# An antibody Fv against a Micromonosporaceae flavin reductase

A glycine just past the end of a helix lay at the centre of this site on a flavin reductase from Micromonosporaceae. With no side chain, it left its backbone open to the loops of an antibody Fv.

Target sequence: MEEHLPERPSWDCGKCGEAWPCAIAKVNLSIEYLGGRSALLLYLGIQHWEAFDDYTASGAIPADLHERFLGWVR

Starting Fv: VH: QVQLVQSGAEVKKPGSSVKVSCKASGYTSDYSGISWVRQAPGQGLEYLGYINPVNRLKNYNDKFKGRVTITADKSTSTAYMELSSLRSEDTAVYYCARNDYKDGKELDQVWGQGTMVTVSS VL: DVVMTQSPLSLPVTLGQPASISCRSSQSSSSIFGPPVYYWFQQRPGQSPRRLIYKASNRDSGVPDRFSGSGSGTDFTLKISRVEAEDVGVYYCMQLFGSTYTFGQGTKLEIK

Here is the predicted structure of the unmutated complex.
Amino acid sequence: MEEHLPERPSWDCGKCGEAWPCAIAKVNLSIEYLGGRSALLLYLGIQHWEAFDDYTASGAIPADLHERFLGWVR
Amino acid sequence: QVQLVQSGAEVKKPGSSVKVSCKASGYTSDYSGISWVRQAPGQGLEYLGYINPVNRLKNYNDKFKGRVTITADKSTSTAYMELSSLRSEDTAVYYCARNDYKDGKELDQVWGQGTMVTVSS
Amino acid sequence: DVVMTQSPLSLPVTLGQPASISCRSSQSSSSIFGPPVYYWFQQRPGQSPRRLIYKASNRDSGVPDRFSGSGSGTDFTLKISRVEAEDVGVYYCMQLFGSTYTFGQGTKLEIK
């Protein structure tokens, strides 16, 4: 089963091709971490720095990477 | 092992253009970025621009914006740097450098041998 | 514009002794692009440049372990624990910030 997971090193969603986390990934993560906001932020923080390192190796770091990975969490 | 082979030395007149090629030989990676750097005689390194056709990133040093065009042809594993409106100050050795990524790991950076471009009247 | 300042610009060293090269950047972290990323390069006489250190402290696989990179914020250092004759050349720091690469002016390492 293909899930809305990031492909590396592009960090595009492997299912829909949008920048990860895509809209569906955000919904799925919100459900998986229901009641566990701190755990979700820890997971996304790790993914954010993994992405930062991959983009560094690719030659450029996108603007607002922190906002993209973490800023949507409420 | 990846090696980068650049096109040969060029002598150009002011106002003309030059296009330097950089061909990768050896194996291909899952993902490659190519940078272009120059060095005027007796001077330091100067960044020109970067291209990565996999993640669609492309960037130029603002100092050269409008005069530098960087392209890549994946079918021939060749990158190109074209510098237009040449001036004597553009006399330099031009280098390509390539970063590769394979099987989840960043590989070592590889540099071309350099291409001397001489601009003289 | 980002300014990368290396110190010293000329570094005469006795064989077998340590060497240290400092690099300071005018560009710190931003909320838009995050922290700058730092690199060190070596250029031996008559050769193409060679990357030594990526992401501040990681050596490329062919680089001897006597080379180490360290630092944080805007101050970074390349150290050679024991200088050998083959280490003669010019050393450059470089910053990646967002999509912009900026080299320092270079440090010429020579054997006394």

All structures and outcomes here were computed, with each mutant judged by a score of its predicted interface and never by experiment. Numbering runs sequentially along each chain. Binder residues are labelled VH or VL, and unlabelled residues belong to the target.

In the starting model, CDR-H2 and CDR-L3 met around that glycine, G59. CDR-L1 covered W49, F52 and T56 on the preceding helix, while VH also reached P9 and D12.

## The G59 loop and the end of the helix

VH V54G + VL Y101Q was far superior to the start by the score. VL Y101 had packed against G59 and hydrogen-bonded to its backbone, whereas glutamine only grazed it. VH V54 had made no steady contact, and glycine just reached D12. Elsewhere, VH Y31 gained packing on S10 and VH N99 on S58, while hydrogen bonds from VH Y31, VH N52 and VH N55 to S58 disappeared. These contacts did not readily explain the gain. Both mutations were carried forward in the running best.

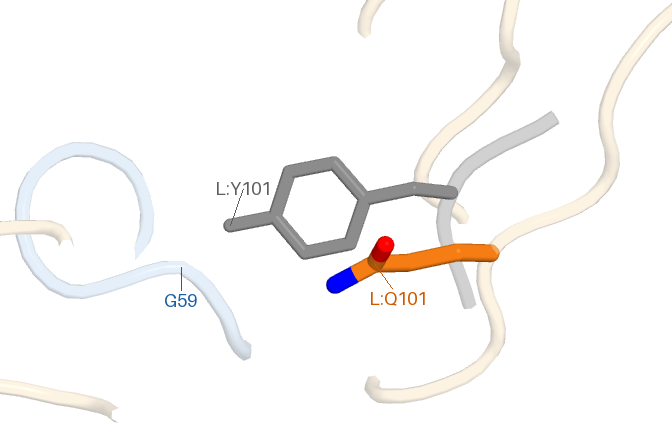
VL Y101Q beside G59, with the old side chain gray, the new one orange and the target blue. Each close-up shows one of several predicted models, with close polar atoms joined by dashes; a bond that most other predictions lack is treated as absent in the text.

VH D100Y + VL S99V was inferior to the running best by the score. In CDR-H3, aspartate had brushed A57, and tyrosine found no steady partner. In CDR-L3, valine packed on A60, where serine had lightly touched A60 and I61. Although other contacts formed, VH N99 lost its packing on S58 and VH Y101 on D54, so a disturbed CDR-H3 may have outweighed the gains.

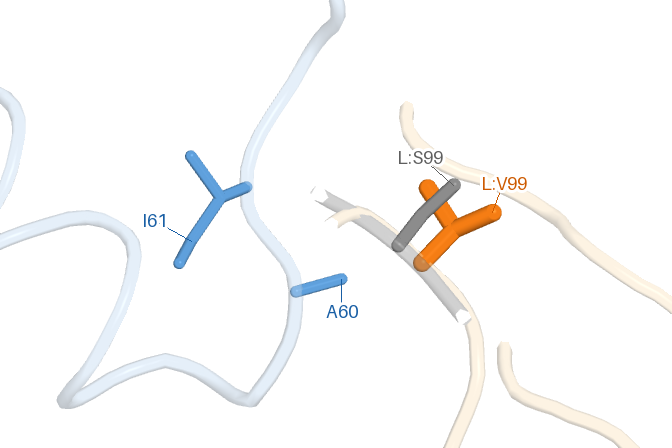
VL S99V with target A60 and I61.

With VH Y101D + VH E106Y, the design was far inferior by the score. VH Y101 had packed on P9, D54 and A57 and hydrogen-bonded to D54, while VH E106 had rested on A57. The mutant could not be placed with confidence. Replacing a ring with a negative charge near D54 was a plausible cause, though it was not tested alone.

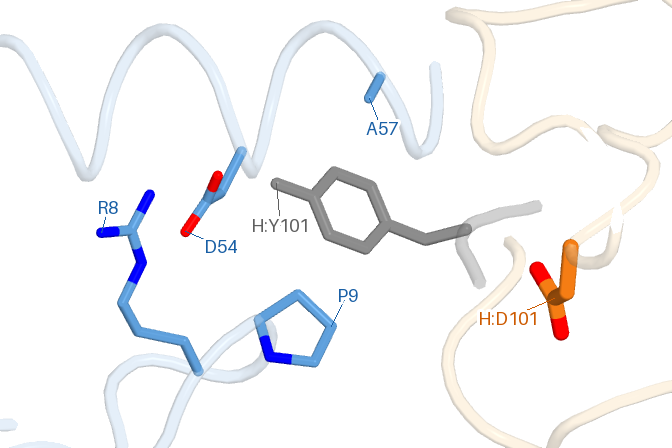
VH Y101D laid onto the earlier pose, with R8, P9, D54 and A57.

VL L96G, on its own, was far inferior by the score. This CDR-L3 leucine had covered G59 and A60, and no reliable complex emerged without it. Such small target residues probably need the binder to supply the packing surface.

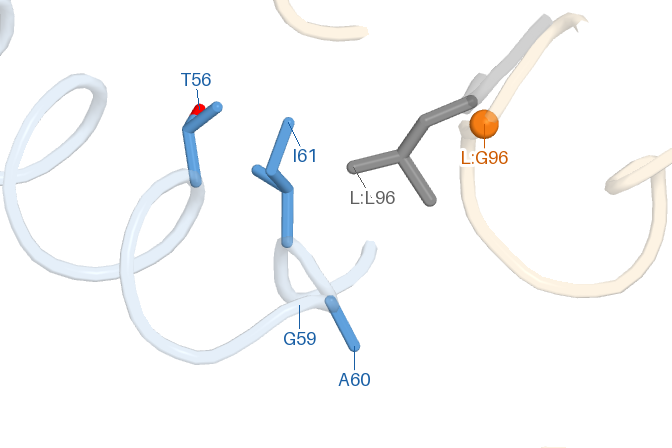
VL L96G overlaid on the earlier pose, near T56, G59, A60 and I61.

## The helix face and the P9 patch

The CDR-L1 mutant VL P35I + VL V37F proved far inferior by the score. Proline had packed on W49 and F52, but isoleucine kept only F52. Phenylalanine retained valine's contacts with F52 and T56 and added I61. Despite new hydrogen bonds to S58, VL F33 lost its packing on A63 and VL L96 on G59, suggesting that the added bulk displaced neighbours.

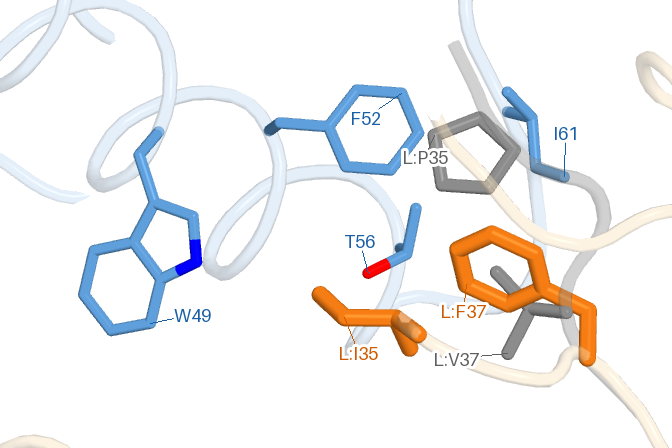
VL P35I + VL V37F against W49, F52, T56 and I61.

VH K58L + VH E106D came out inferior by the score. Neither residue at VH position 58 contacted the target steadily, and aspartate packed on A57 as glutamate had. VH Y50 even gained a hydrogen bond to S58, so the contacts left the decline unexplained.

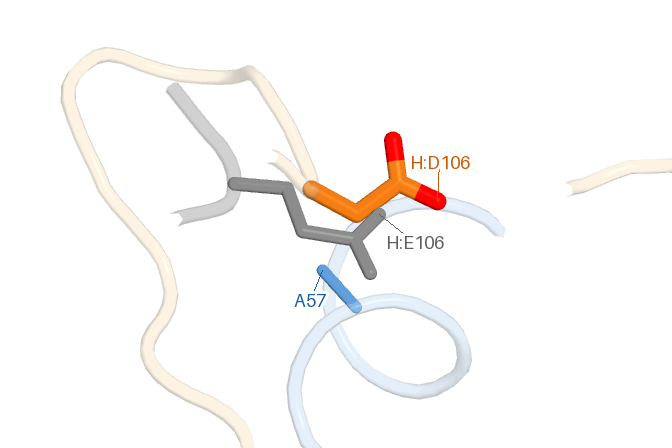
VH E106D next to A57.

Combining VH Y31T + VL V37S gave a far inferior score. The CDR-H1 tyrosine had lain on P9 and S10, and the valine on F52 and T56. The mutant's pose was uncertain, but both small polar replacements would be expected to offer less nonpolar surface for packing.

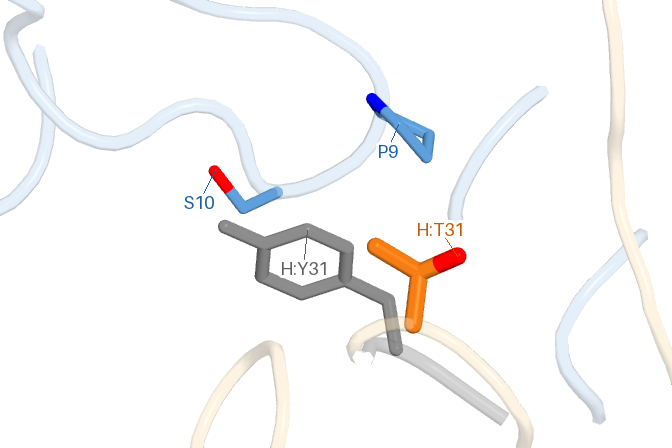
VH Y31T with P9 and S10.

## Around S58, A60 and D12

VH G33F + VH E106D was far inferior by the score. The CDR-H1 glycine had just touched S58 and the glutamate had packed on A57, but the mutant yielded no trustworthy pose. VH E106D had accompanied a smaller decline earlier, which cast suspicion on crowding by phenylalanine without proving it.

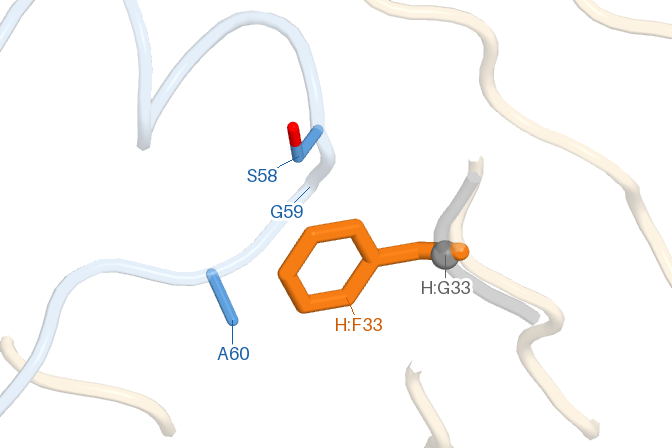
VH G33F placed on the earlier pose, beside S58, G59 and A60.

For VH R56W + VL S99F, the score was far inferior. VH R56 in CDR-H2 had formed a salt bridge with D12, and VL S99 had skimmed A60 and I61. The new contacts could not be assigned reliably. Losing the charge pair, forcing a ring against the target loop, or both could have been responsible.

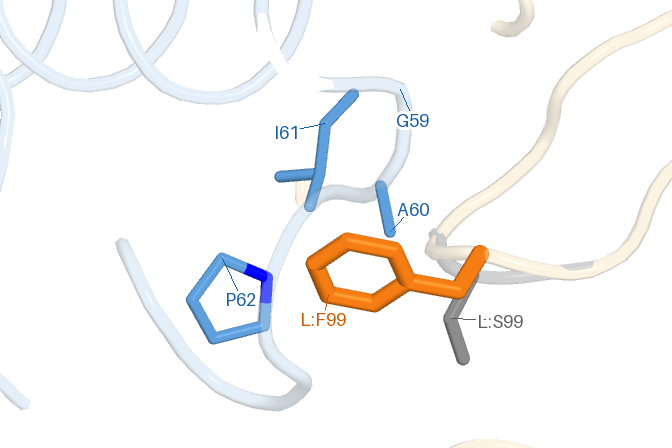
VL S99F laid onto the earlier pose, with G59, A60, I61 and P62.

The single mutation VH Y50S was inferior by the score. This CDR-H2 tyrosine had hydrogen-bonded to the S58 backbone and spread across S58, G59 and A60, whereas serine made no steady contact. VH N99 also lost its packing on S58. New hydrogen bonds from VH N55 to S58 and from VL Q101 to the G59 backbone apparently could not replace the ring.

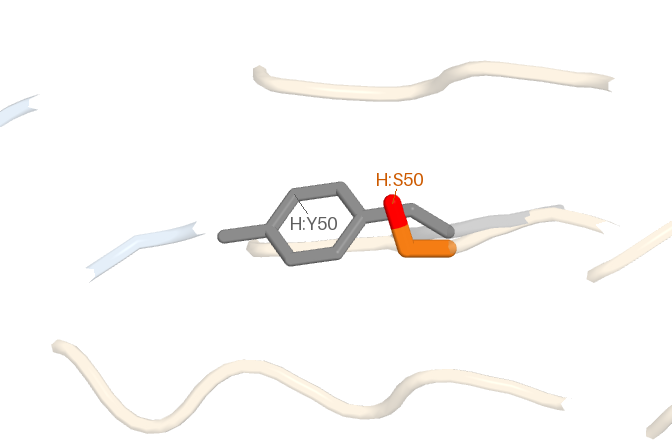
VH Y50S with the old binder laid onto the new pose and no target residue near enough to draw.

VH R56Y + VH N99D ranked far inferior by the score. The arginine had paired with D12, and the CDR-H3 asparagine had packed on S58 and G59. No dependable pose was obtained. Both mutations made the binder more negative, which may have suited a site containing D12 poorly.

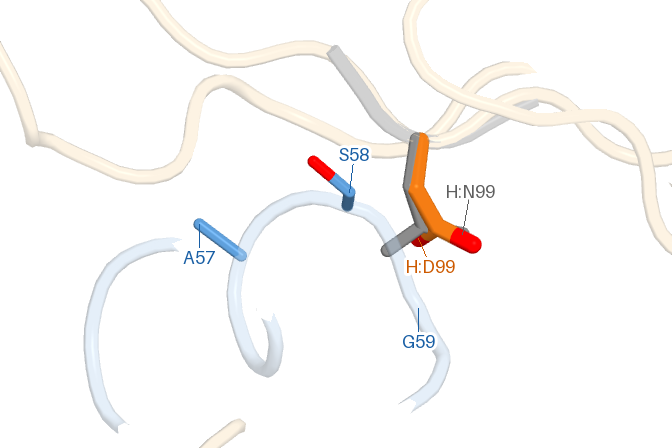
VH N99D superposed on the earlier pose, with A57, S58 and G59.

VL L96V was far inferior by the score. As with glycine here, a leucine packed on G59 and A60 gave way to an uncertain complex. Hydrophobicity alone seemed insufficient, since valine is shorter and branches closer to the backbone.

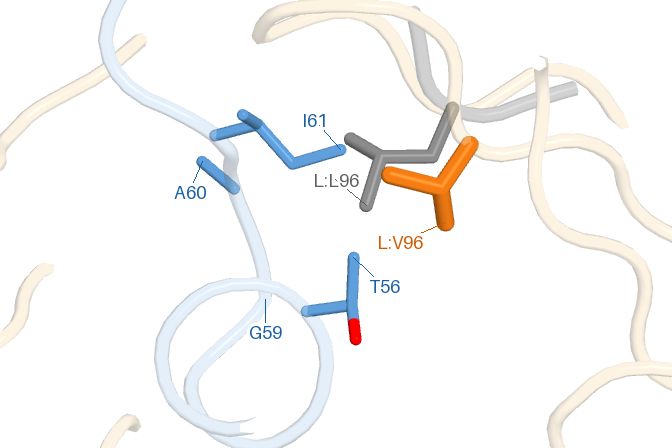
VL L96V among T56, G59, A60 and I61.

The CDR-H2 pair VH G54N + VH R56Y scored as far inferior. Glycine had sat at the edge of D12, next to the arginine's salt bridge, and the mutant could not be positioned confidently. Every mutant lacking VH R56 had fared badly, which suggested that the bridge mattered, although each carried a second mutation.

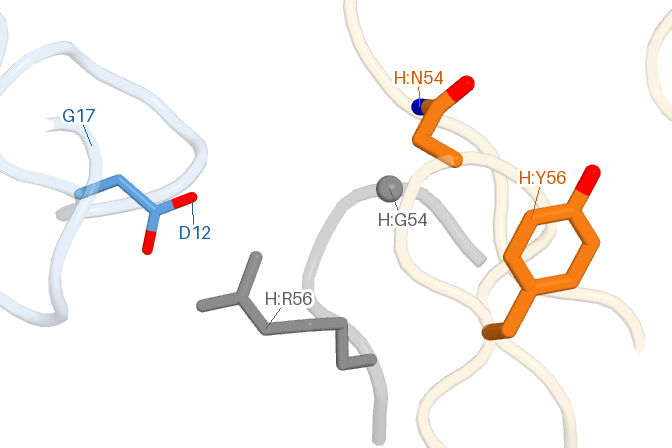
VH G54N + VH R56Y on the earlier pose, with D12 and G17.

## The rim around F52 and A63

VL F33H was superior by the score and joined the running best. In CDR-L1, phenylalanine had packed on A63, whereas histidine only brushed F52 and A63. A smaller, more polar ring may have suited this rim, but these contacts offered no clear reason.

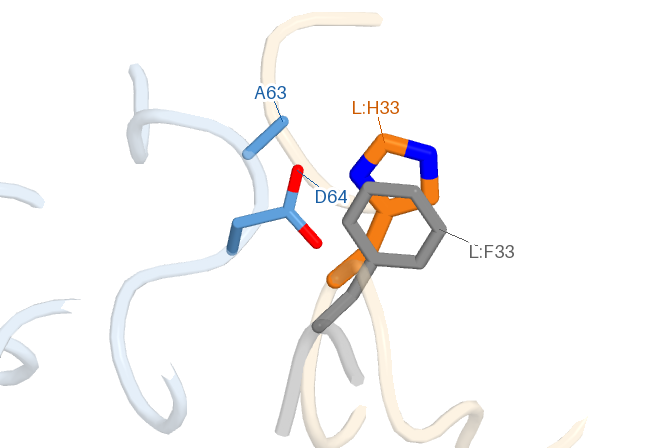
VL F33H near A63 and D64.

Adding VL G34N + VL G98E produced a design superior by the score, and both mutations were kept. Asparagine grazed F52 just as glycine had. In CDR-L3, glutamate preserved the backbone hydrogen bond with I61 and added packing on A63. VL S99 gained its own backbone bond with I61, while VL I32 lost its packing on A63 and its backbone bond with D64. Closer pairing along the target loop may have helped, though neither mutation was isolated.

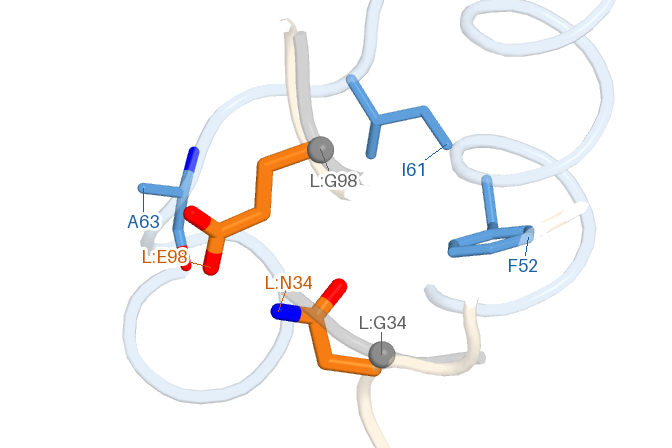
VL G34N + VL G98E with F52, I61 and A63.

VL P35Y was inferior to this running best by the score. Proline had packed on both W49 and F52, while tyrosine scarcely reached F52. The compact proline ring probably fitted these aromatics better, and may also have held CDR-L1 in shape.

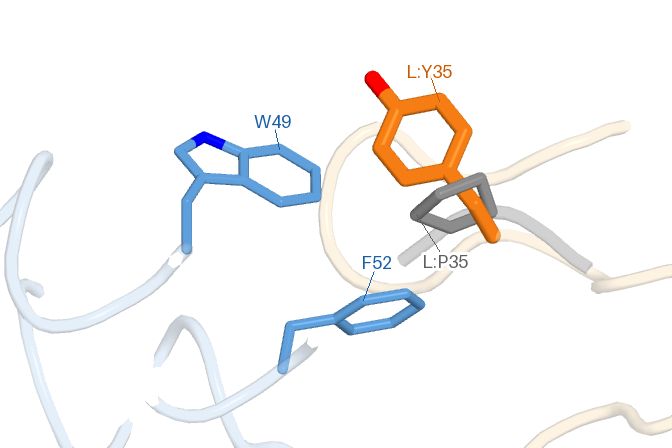
VL P35Y facing W49 and F52.

VH Y31W + VL P35L also turned out inferior by the score. Tryptophan kept tyrosine's packing on P9 and S10 and added S58, while leucine held W49 but lost F52. Like isoleucine and tyrosine, leucine failed to span both aromatics, though the tryptophan's share in the outcome remained unknown.

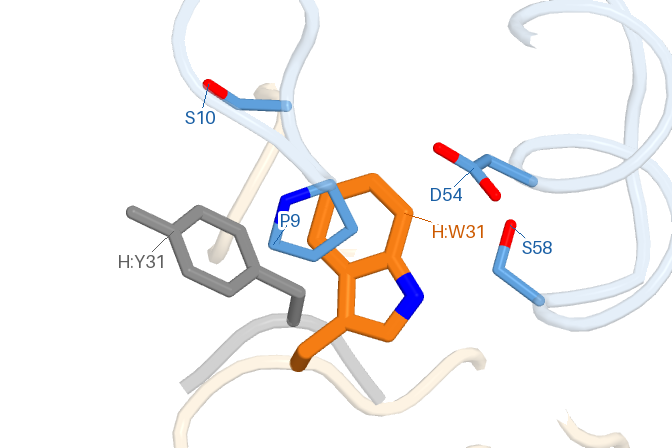
VH Y31W with P9, S10, D54 and S58.

## The whole interface

The overall best carried VH V54G + VL F33H + VL G34N + VL G98E + VL Y101Q and was far superior to the start by the score. In its confidently predicted complex, VL H33 packed on and hydrogen-bonded to target H66, and its backbone bonded to target H48. Those contacts had not been evident when the histidine was introduced.

Final Fv: VH: QVQLVQSGAEVKKPGSSVKVSCKASGYTSDYSGISWVRQAPGQGLEYLGYINPGNRLKNYNDKFKGRVTITADKSTSTAYMELSSLRSEDTAVYYCARNDYKDGKELDQVWGQGTMVTVSS VL: DVVMTQSPLSLPVTLGQPASISCRSSQSSSSIHNPPVYYWFQQRPGQSPRRLIYKASNRDSGVPDRFSGSGSGTDFTLKISRVEAEDVGVYYCMQLFESTQTFGQGTKLEIK

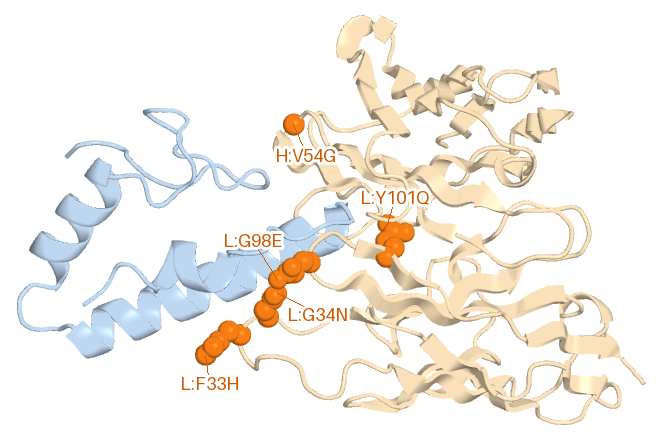
The final complex, with the target pale blue, the binder pale orange and side chains that differ from the start as orange spheres.

The predictions favored a binder that enclosed the target's S58 to I61 stretch, with leucine at VL 96, tyrosine at VH 50 and backbone hydrogen bonds from VL 98 and VL 99. They also favored proline at VL 35 against W49 and F52, and histidine over phenylalanine at VL 33.

Less directly, paired mutations supported arginine at VH 56 opposite D12, tyrosines at VH 31 and VH 101 over P9, and a compact nonpolar residue at VL 37. VH G54 with VL Q101, and VL N34 with VL E98, were favored as pairs. For predicted binding, the changes to avoid were shortening the central packing residues, adding bulk at VL 35 and, more tentatively, crowding VH 33 or VL 37 or placing aspartate at VH 99 or VH 101.